# Side-chain changes in a minibinder against an NYN domain-containing protein

The starting design was a 63-residue minibinder modelled against an NYN domain-containing protein from an Actinomycetes bacterium. All structures and binding effects described here were computed, and none were measured.

Target sequence: MGPIGGPRTENAMREYGRAYHLVDIENLLALTHGIPVWADARSLYNSVAGVEDDDLLFVAADHSRWFDLKVAFPGAEVRPGYGTDGADLALINGIDLELVARRFDTVVIGSGDNRFIDVAYRARHFGLNVVVVSRPQSLSRSLASYADFVIEMPELEFAA

Starting binder: MPPIVITIYRNPPRNVRRGREPEETAIVDLDRLTPEERRELARLLRRSRDSPELDRFLERLRR

Structure prediction before any mutation:
Amino acid sequence: MGPIGGPRTENAMREYGRAYHLVDIENLLALTHGIPVWADARSLYNSVAGVEDDDLLFVAADHSRWFDLKVAFPGAEVRPGYGTDGADLALINGIDLELVARRFDTVVIGSGDNRFIDVAYRARHFGLNVVVVSRPQSLSRSLASYADFVIEMPELEFAA
Amino acid sequence: MPPIVITIYRNPPRNVRRGREPEETAIVDLDRLTPEERRELARLLRRSRDSPELDRFLERLRR
Repeated sequence: MGPIGGPRTENAMREYGRAYHLVDIENLLALTHGIPVWADARSLYNSVAGVEDDDLLFVAADHSRWFDLKVAFPGAEVRPGYGTDGADLALINGIDLELVARRFDTVVIGSGDNRFIDVAYRARHFGLNVVVVSRPQSLSRSLASYADFVIEMPELEFAA
Repeated sequence: MPPIVITIYRNPPRNVRRGREPEETAIVDLDRLTPEERRELARLLRRSRDSPELDRFLERLRR
């Protein structure tokens, strides 16, 4: 760590802010049939959300898929979910949005599920910019109303 | 891989009464952007909803 001439934070040295990503990958990709090609899933999310190297990425899914996710998202914190809505809870429980706001400028919610409304509301309270990424069919209008930006990704033509 | 076409909506400013509809800001085909343009778009969405730089960026893409 070289000296940089003052008591500035690391964020003061960057032109653009860091994003804190909460991704419920099964909701985002509508994984209701078969097993996805996880490399395509990672590439798609990275492209749509504009993931940068200094972002922090949390990816959750049912515990039965967590090992595949760990392989597919090597730079991410992978969270196994247990039981009904377990993936959402794995992303939400224990998050300290006041501390997030000290190091990050944006929370990106990779889900349309209304369970993320409280996170979006609290993130806004602490001054975080909120971006929601979702497919149109799965997007809660209530969740969308708490975002600063909504990015609707295309409905994928995956398996009927 | 099919083209990745996204639609970006911007909600009203936070201090405006709720009930106003989000405004469609752009339809963007990510495959038509250079890597630098994709990076710039993502970074502009991270600053603030009130971003003249974002508006100018999107206008340039329409040309």

The binder's first strand paired with the target strand carrying Val150 and Glu152. Its second helix presented arginines to target Glu52 and Asp55, while several binder side chains gathered around target Phe149. Each design was compared with the working design, meaning the best one up to that point. All changes were in the binder.

## Arg10Tyr + Leu45Lys

Arg10 rested on target Phe149, and helical Leu45 touched both Phe149 and Ile151. The modelled interface deteriorated sharply, leaving no reliable placement. Lysine may have suited that hydrophobic patch poorly, but losing Arg10 could equally have been responsible.

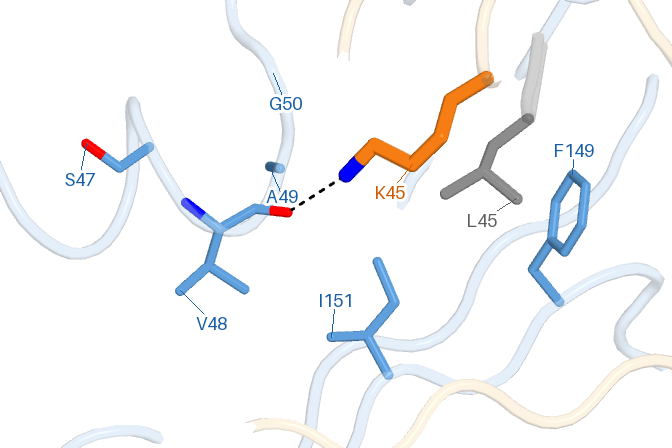
Leu45Lys near target Phe149 and Ile151, with the old side chain gray, the new one orange and target residues blue. The close-ups each come from a single predicted structure, whose polar contacts are dashed; only those that persist from model to model count as bonds in the text.

## Val5Ile + Leu45Met

Strand residue Val5 only grazed target Glu152 and Pro154, whereas Leu45 sat against Phe149 and Ile151. Predicted affinity hardly moved, so the start remained the working design. Ile5 stayed peripheral and Met45 kept leucine's contacts, as might be expected of similar hydrophobic side chains.

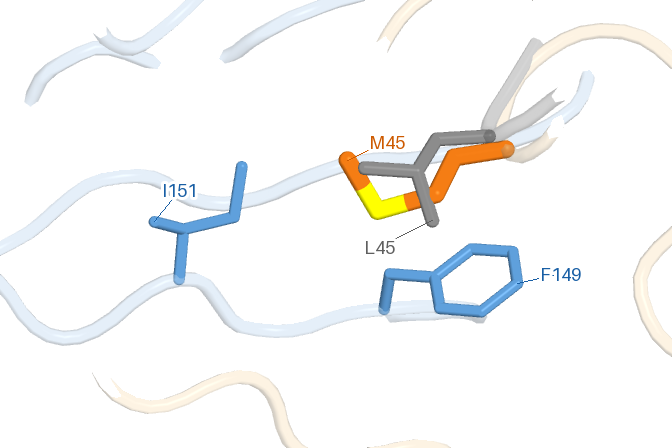
Leu45Met beside target Phe149 and Ile151.

## Asn11Met + Ser48Gly

Loop residue Asn11 hydrogen-bonded to the backbone of target Ala144 and Ala147, while Ser48 brushed Asn129 and Phe149. The modelled interface improved, and this became the working design. Met11 lay across target Ala144 and Ala147 through Val150, keeping the backbone bond to Asp148. That broader packing was a plausible cause, although Gly48, still marginal, may have helped its own loop.

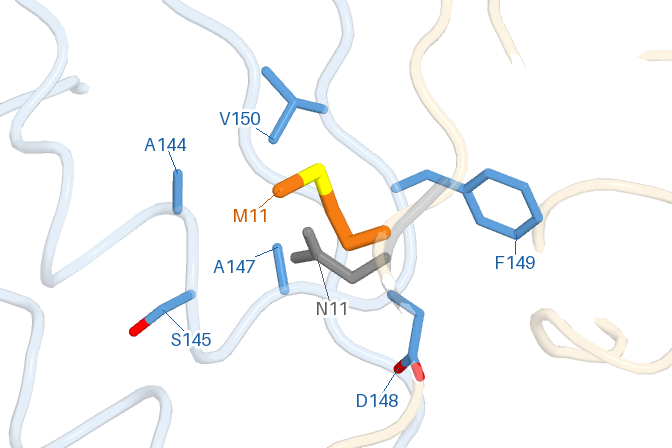
Asn11Met among target Ala144, Ala147, Asp148, Phe149 and Val150.

## Thr7Asp + Tyr9Pro

Thr7 and Tyr9 made the strand-pairing bonds to target Glu152 and Val150, respectively. Replacing both was expected to reduce affinity greatly, and no convincing complex emerged. Proline lacks an amide hydrogen and fits strands badly, so it probably disrupted the pairing. Asp7 may also have repelled target Glu152.

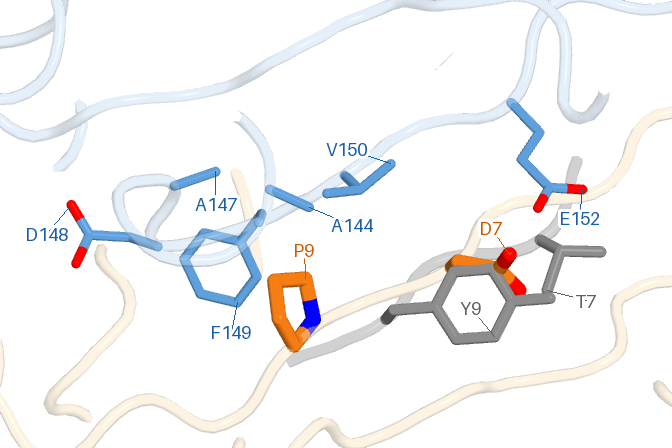
Tyr9Pro and Thr7Asp opposite target Phe149, Val150 and Glu152.

## Arg14Gln + Arg49Phe

Arg14, in the first helix, leaned on target Arg124 despite their shared charge, and loop residue Arg49 touched target Phe149. Predicted binding fell steeply. With no dependable bound structure, the cause remained open, though a rigid ring may have been a poor substitute for flexible Arg49.

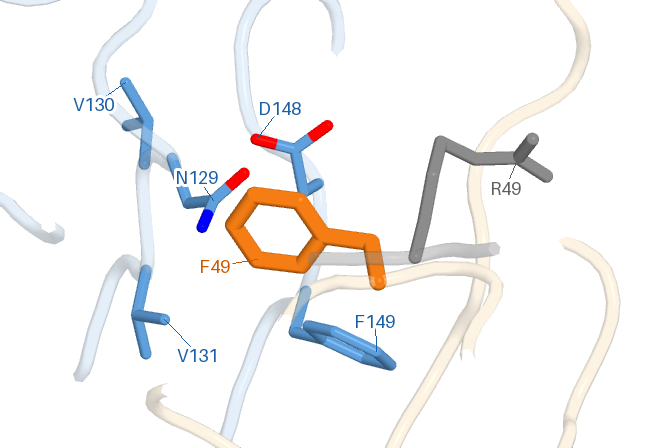
Arg49Phe laid onto the earlier pose, near target Asn129, Asp148 and Phe149.

## Leu45Asp + Arg49Lys

Both original residues bordered target Phe149. The modelled interface deteriorated severely, and the binder's position became uncertain. Short, charged aspartate would cover an aromatic ring poorly, but the loss of Arg49 could also have accounted for the result.

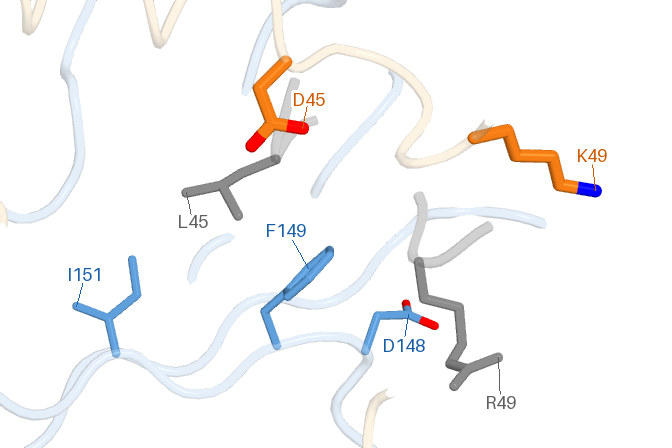
Leu45Asp and Arg49Lys laid onto the earlier pose, by target Asp148, Phe149 and Ile151.

## Thr7Val + Met11Asp

Thr7 paired with target Glu152, and Met11 covered the patch around target Ala147. This pair was expected to reduce affinity. The binder adopted a different pose, with Val7 bonding to the backbone of target Val150 and Asp11 scarcely reaching Ser145. Losing methionine's nonpolar packing may have let the strand slip.

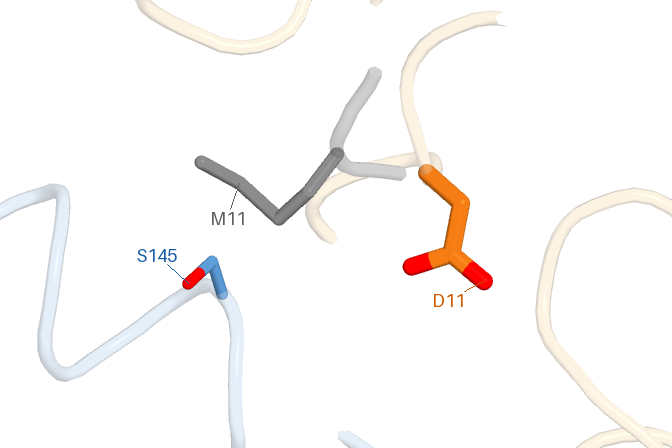
Met11Asp near target Ser145, with the old binder laid onto the new pose.

## Thr7Arg + Arg14Glu

Thr7 held target Glu152 through its backbone, while Arg14 sat against target Arg124. The modelled interface was about as good as before, and neither change was kept. Arg7 preserved the backbone bond and Glu14 only skimmed target Arg124. Any relief of repulsion may have been offset by binder Tyr9 losing its packing on Val150 and its hydrogen bond to Glu152.

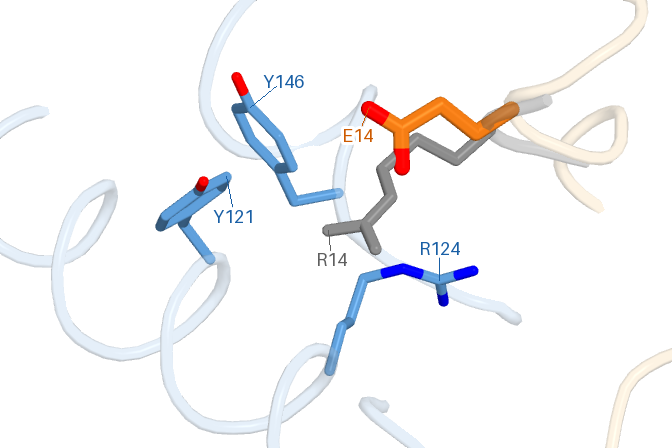
Arg14Glu near target Tyr121, Arg124 and Tyr146.

## Arg14Glu + Arg39Asn

Arg14 again began beside target Arg124, and Arg39, in the second helix, lay against target Glu52. Together the changes were expected to enhance affinity, and both were carried forward. Neither new residue made much contact, but binder Glu21 gained a salt bridge to target Arg141, Pro22 met Ala144, and Met11 shifted toward Ser145. Removing the like-charge pairing possibly let this region resettle, though neither change was tested alone.

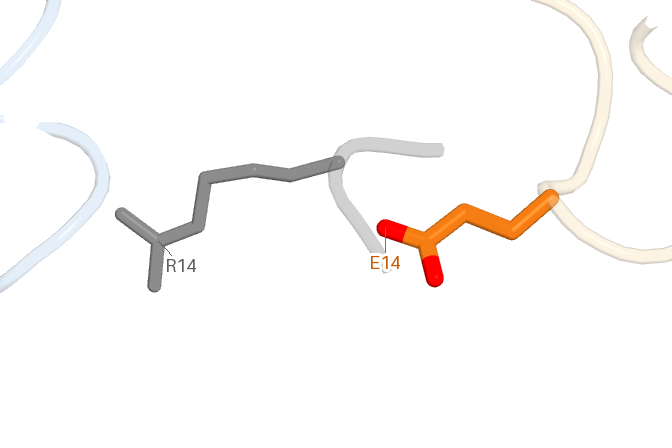
Arg14Glu with the old binder laid onto the new pose and no target residue close enough to draw.

## Arg43Leu + Arg46Phe

Arg43 touched target Tyr16 and formed a salt bridge with Glu52. Arg46 bridged to target Asp55 and bonded to the Gly50 backbone. A large deterioration of the modelled interface followed. Phe46 reached hydrophobic target residues including Val108, Val131 and Val133, but the pose shifted and both salt bridges vanished. The added packing apparently could not replace those polar interactions.

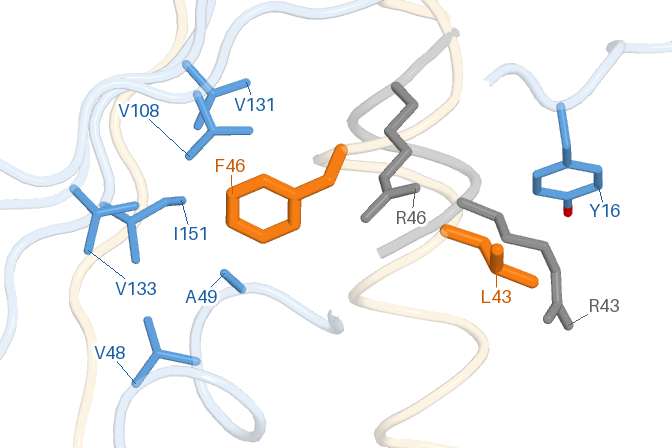
Arg46Phe and Arg43Leu with target Tyr16, Val48, Val108, Val131 and Val133.

## Arg10Pro + Arg47Val

Arg10 lay on target Phe149, while helical Arg47 touched target Tyr16 and paired with Glu15. Expected affinity dropped substantially. Pro10 still reached the ring, but Val47 made no lasting contact, and binder Glu21 lost its bridge to target Arg141. Strand distortion by proline and the missing charge pairs were both plausible causes.

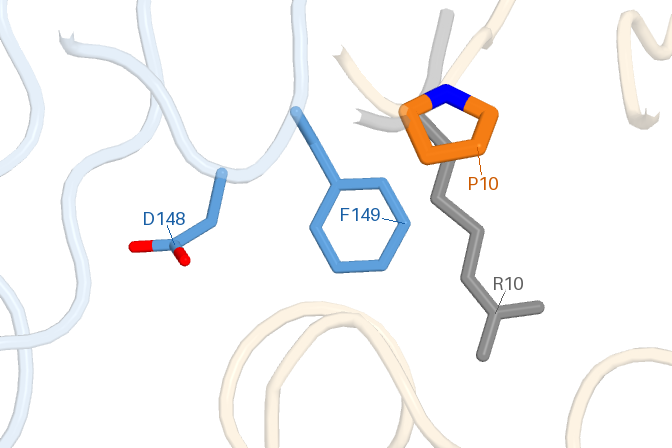
Arg10Pro beside target Asp148 and Phe149.

## Arg46Lys + Arg49Lys

Arg46 engaged target Gly50 and Asp55, and Arg49 by now bridged to target Asp148 as well as touching Phe149. Although charge was conserved, the modelled interface deteriorated greatly. Lys46 retained both partners, whereas Lys49 lost the salt bridge and most of its packing. That pointed toward position 49, without excluding a need for arginine's broad guanidinium group at 46.

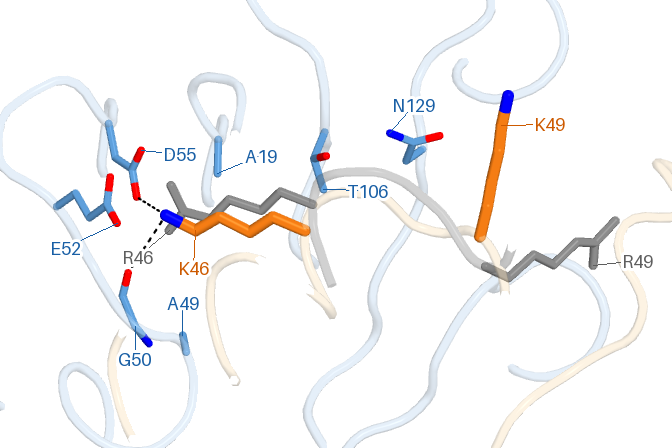
Arg46Lys and Arg49Lys with target Gly50, Asp55, Thr106 and Asn129.

## Val5Lys + Arg43Tyr

Val5 sat at the rim near target Pro154, and Arg43 contacted target Tyr16 and Glu52. These changes were expected to reduce affinity. Lys5 remained marginal, while Tyr43 kept the packing without the salt bridge. Binder Glu21 also parted from target Arg141, so weaker charge pairing was a reasonable explanation.

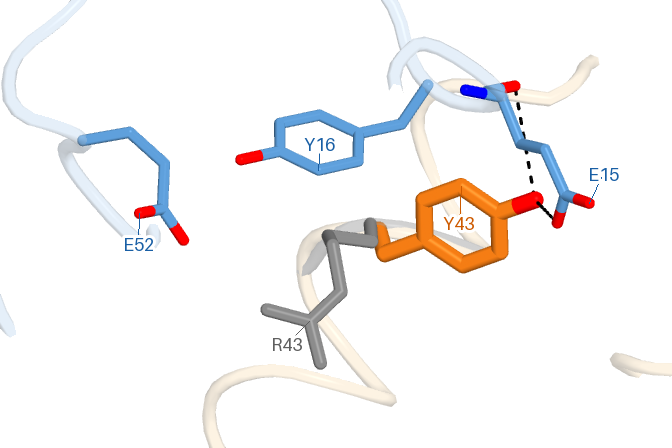
Arg43Tyr near target Glu15, Tyr16 and Glu52.

## Thr25Ile + Asn39Arg + Ala42His

Thr25, on the second strand, had no stable target contact. Asn39 just reached target Glu52, and Ala42 rested on Gly50. With all three changed, the modelled interface improved, giving a new working design.

Ile25 joined the cluster on target Phe149, and the restored Arg39 touched Tyr16 and took over the Glu52 salt bridge from binder Arg43. His42 hydrogen-bonded to the backbone of target Ser47, Val48 and Gly50, at a helix end where carbonyls often lack partners. Any of the three could have contributed.

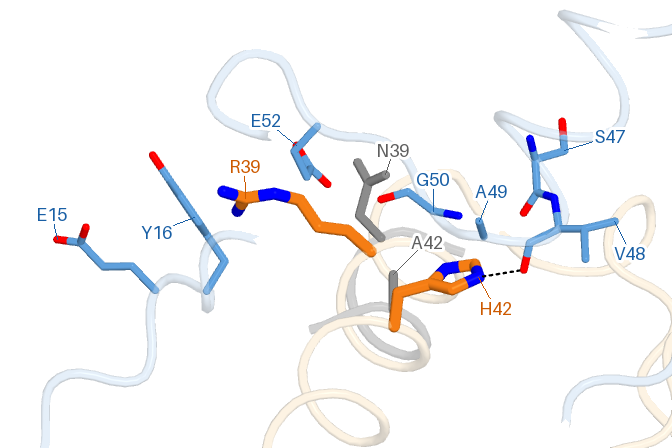
Ala42His and Asn39Arg with target Tyr16, Ser47, Val48, Gly50 and Glu52.

## Ile4Tyr + Arg46Ala

Ile4, in the opening loop, touched target Leu44. Arg46 bridged to target Asp55 and bonded to the backbone of Gly17, Ala49 and Gly50. The predicted loss of affinity was large. Tyr4 kept its contact and added target Ser47, but Ala46 retained only main-chain bonds, making the missing arginine network the likelier cause.

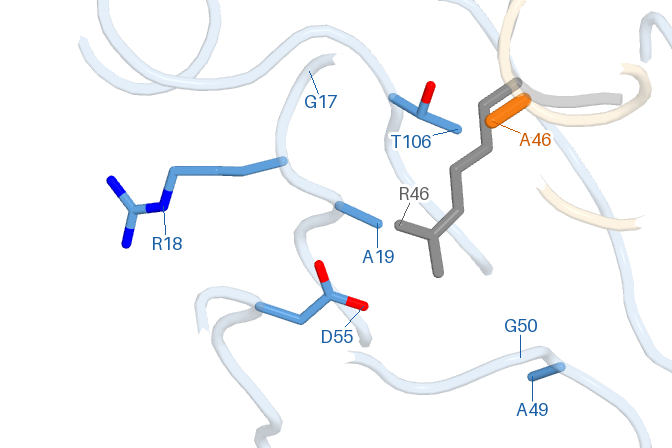
Arg46Ala among target Gly17, Ala49, Gly50, Asp55 and Thr106.

## Leu44Ala + Leu45Glu

Binder Leu44 had no regular target partner, while Leu45 contacted target Phe149 and Ile151. Predicted affinity was essentially unchanged, and the working design stood. Ala44 stayed out of contact, and Glu45 gave up the packing while gaining a backbone bond to target Asn129. Position 45 could thus tolerate a charge here, suggesting that the earlier lysine and aspartate results owed something to their partner changes or backgrounds.

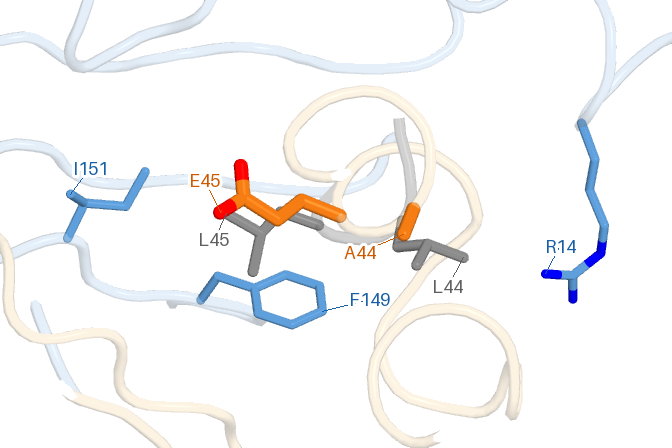
Leu45Glu and Leu44Ala with the target's Arg14, Phe149 and Ile151.

## Ile8Leu + Glu40Arg

Strand residue Ile8 lightly touched target Phe149 and Val150, and helical Glu40 had no persistent contact. The modelled interface held level, so neither change was adopted. Arg40 remained unengaged. Leu8 reached target Ile151 while binder Ile25 lost Phe149, perhaps an even trade.

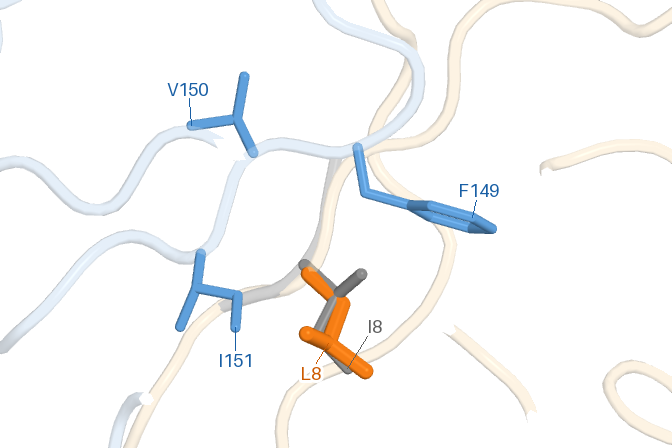
Ile8Leu beside target Phe149, Val150 and Ile151.

## What the predictions favored

The best design carried Asn11Met + Arg14Glu + Thr25Ile + Ala42His + Ser48Gly, with position 39 back at arginine. Its interface was confidently modelled, and it was predicted to bind far better than the start.

Best binder: MPPIVITIYRMPPENVRRGREPEEIAIVDLDRLTPEERRELHRLLRRGRDSPELDRFLERLRR

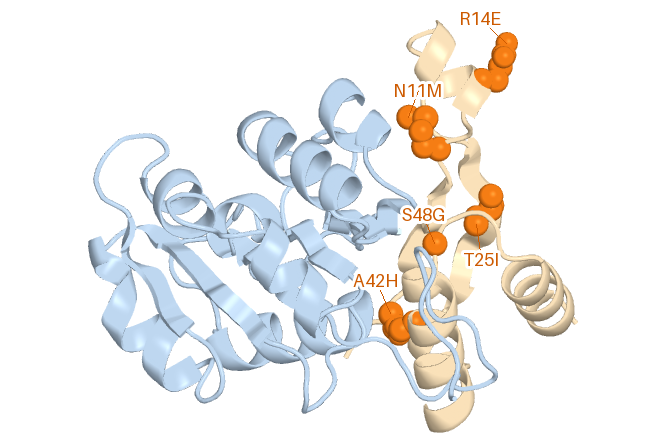
The whole final complex, with the target pale blue, the binder pale orange and side chains that differ from the start as orange spheres.

The predictions favored a binder strand paired through positions 7 and 9 with target Glu152 and Val150. Around it, they favored nonpolar packing: Ile4, Ile6 and Leu30 along the target helix bearing Leu44 and Val48, Met11 near target Ala144, and Ile25 and Leu54 on target Phe149. Binder position 45 was more permissive than its packing suggested, accepting methionine and glutamate.

On the binder's second helix, the preference was for hydrogen-bond donors and positive charge: His42 against the target backbone, Arg46 at target Asp55, and Arg39 and Arg43 near target Tyr16 and Glu52. Position 14, near target Arg124, did not need its positive charge.

The predictions argued against proline in the pairing strand, aspartate at position 11, and replacing Arg10, Arg43, Arg46 or Arg49, with even lysine faring badly at the last two together. Because changes always came in groups, these single-position preferences remained inferences.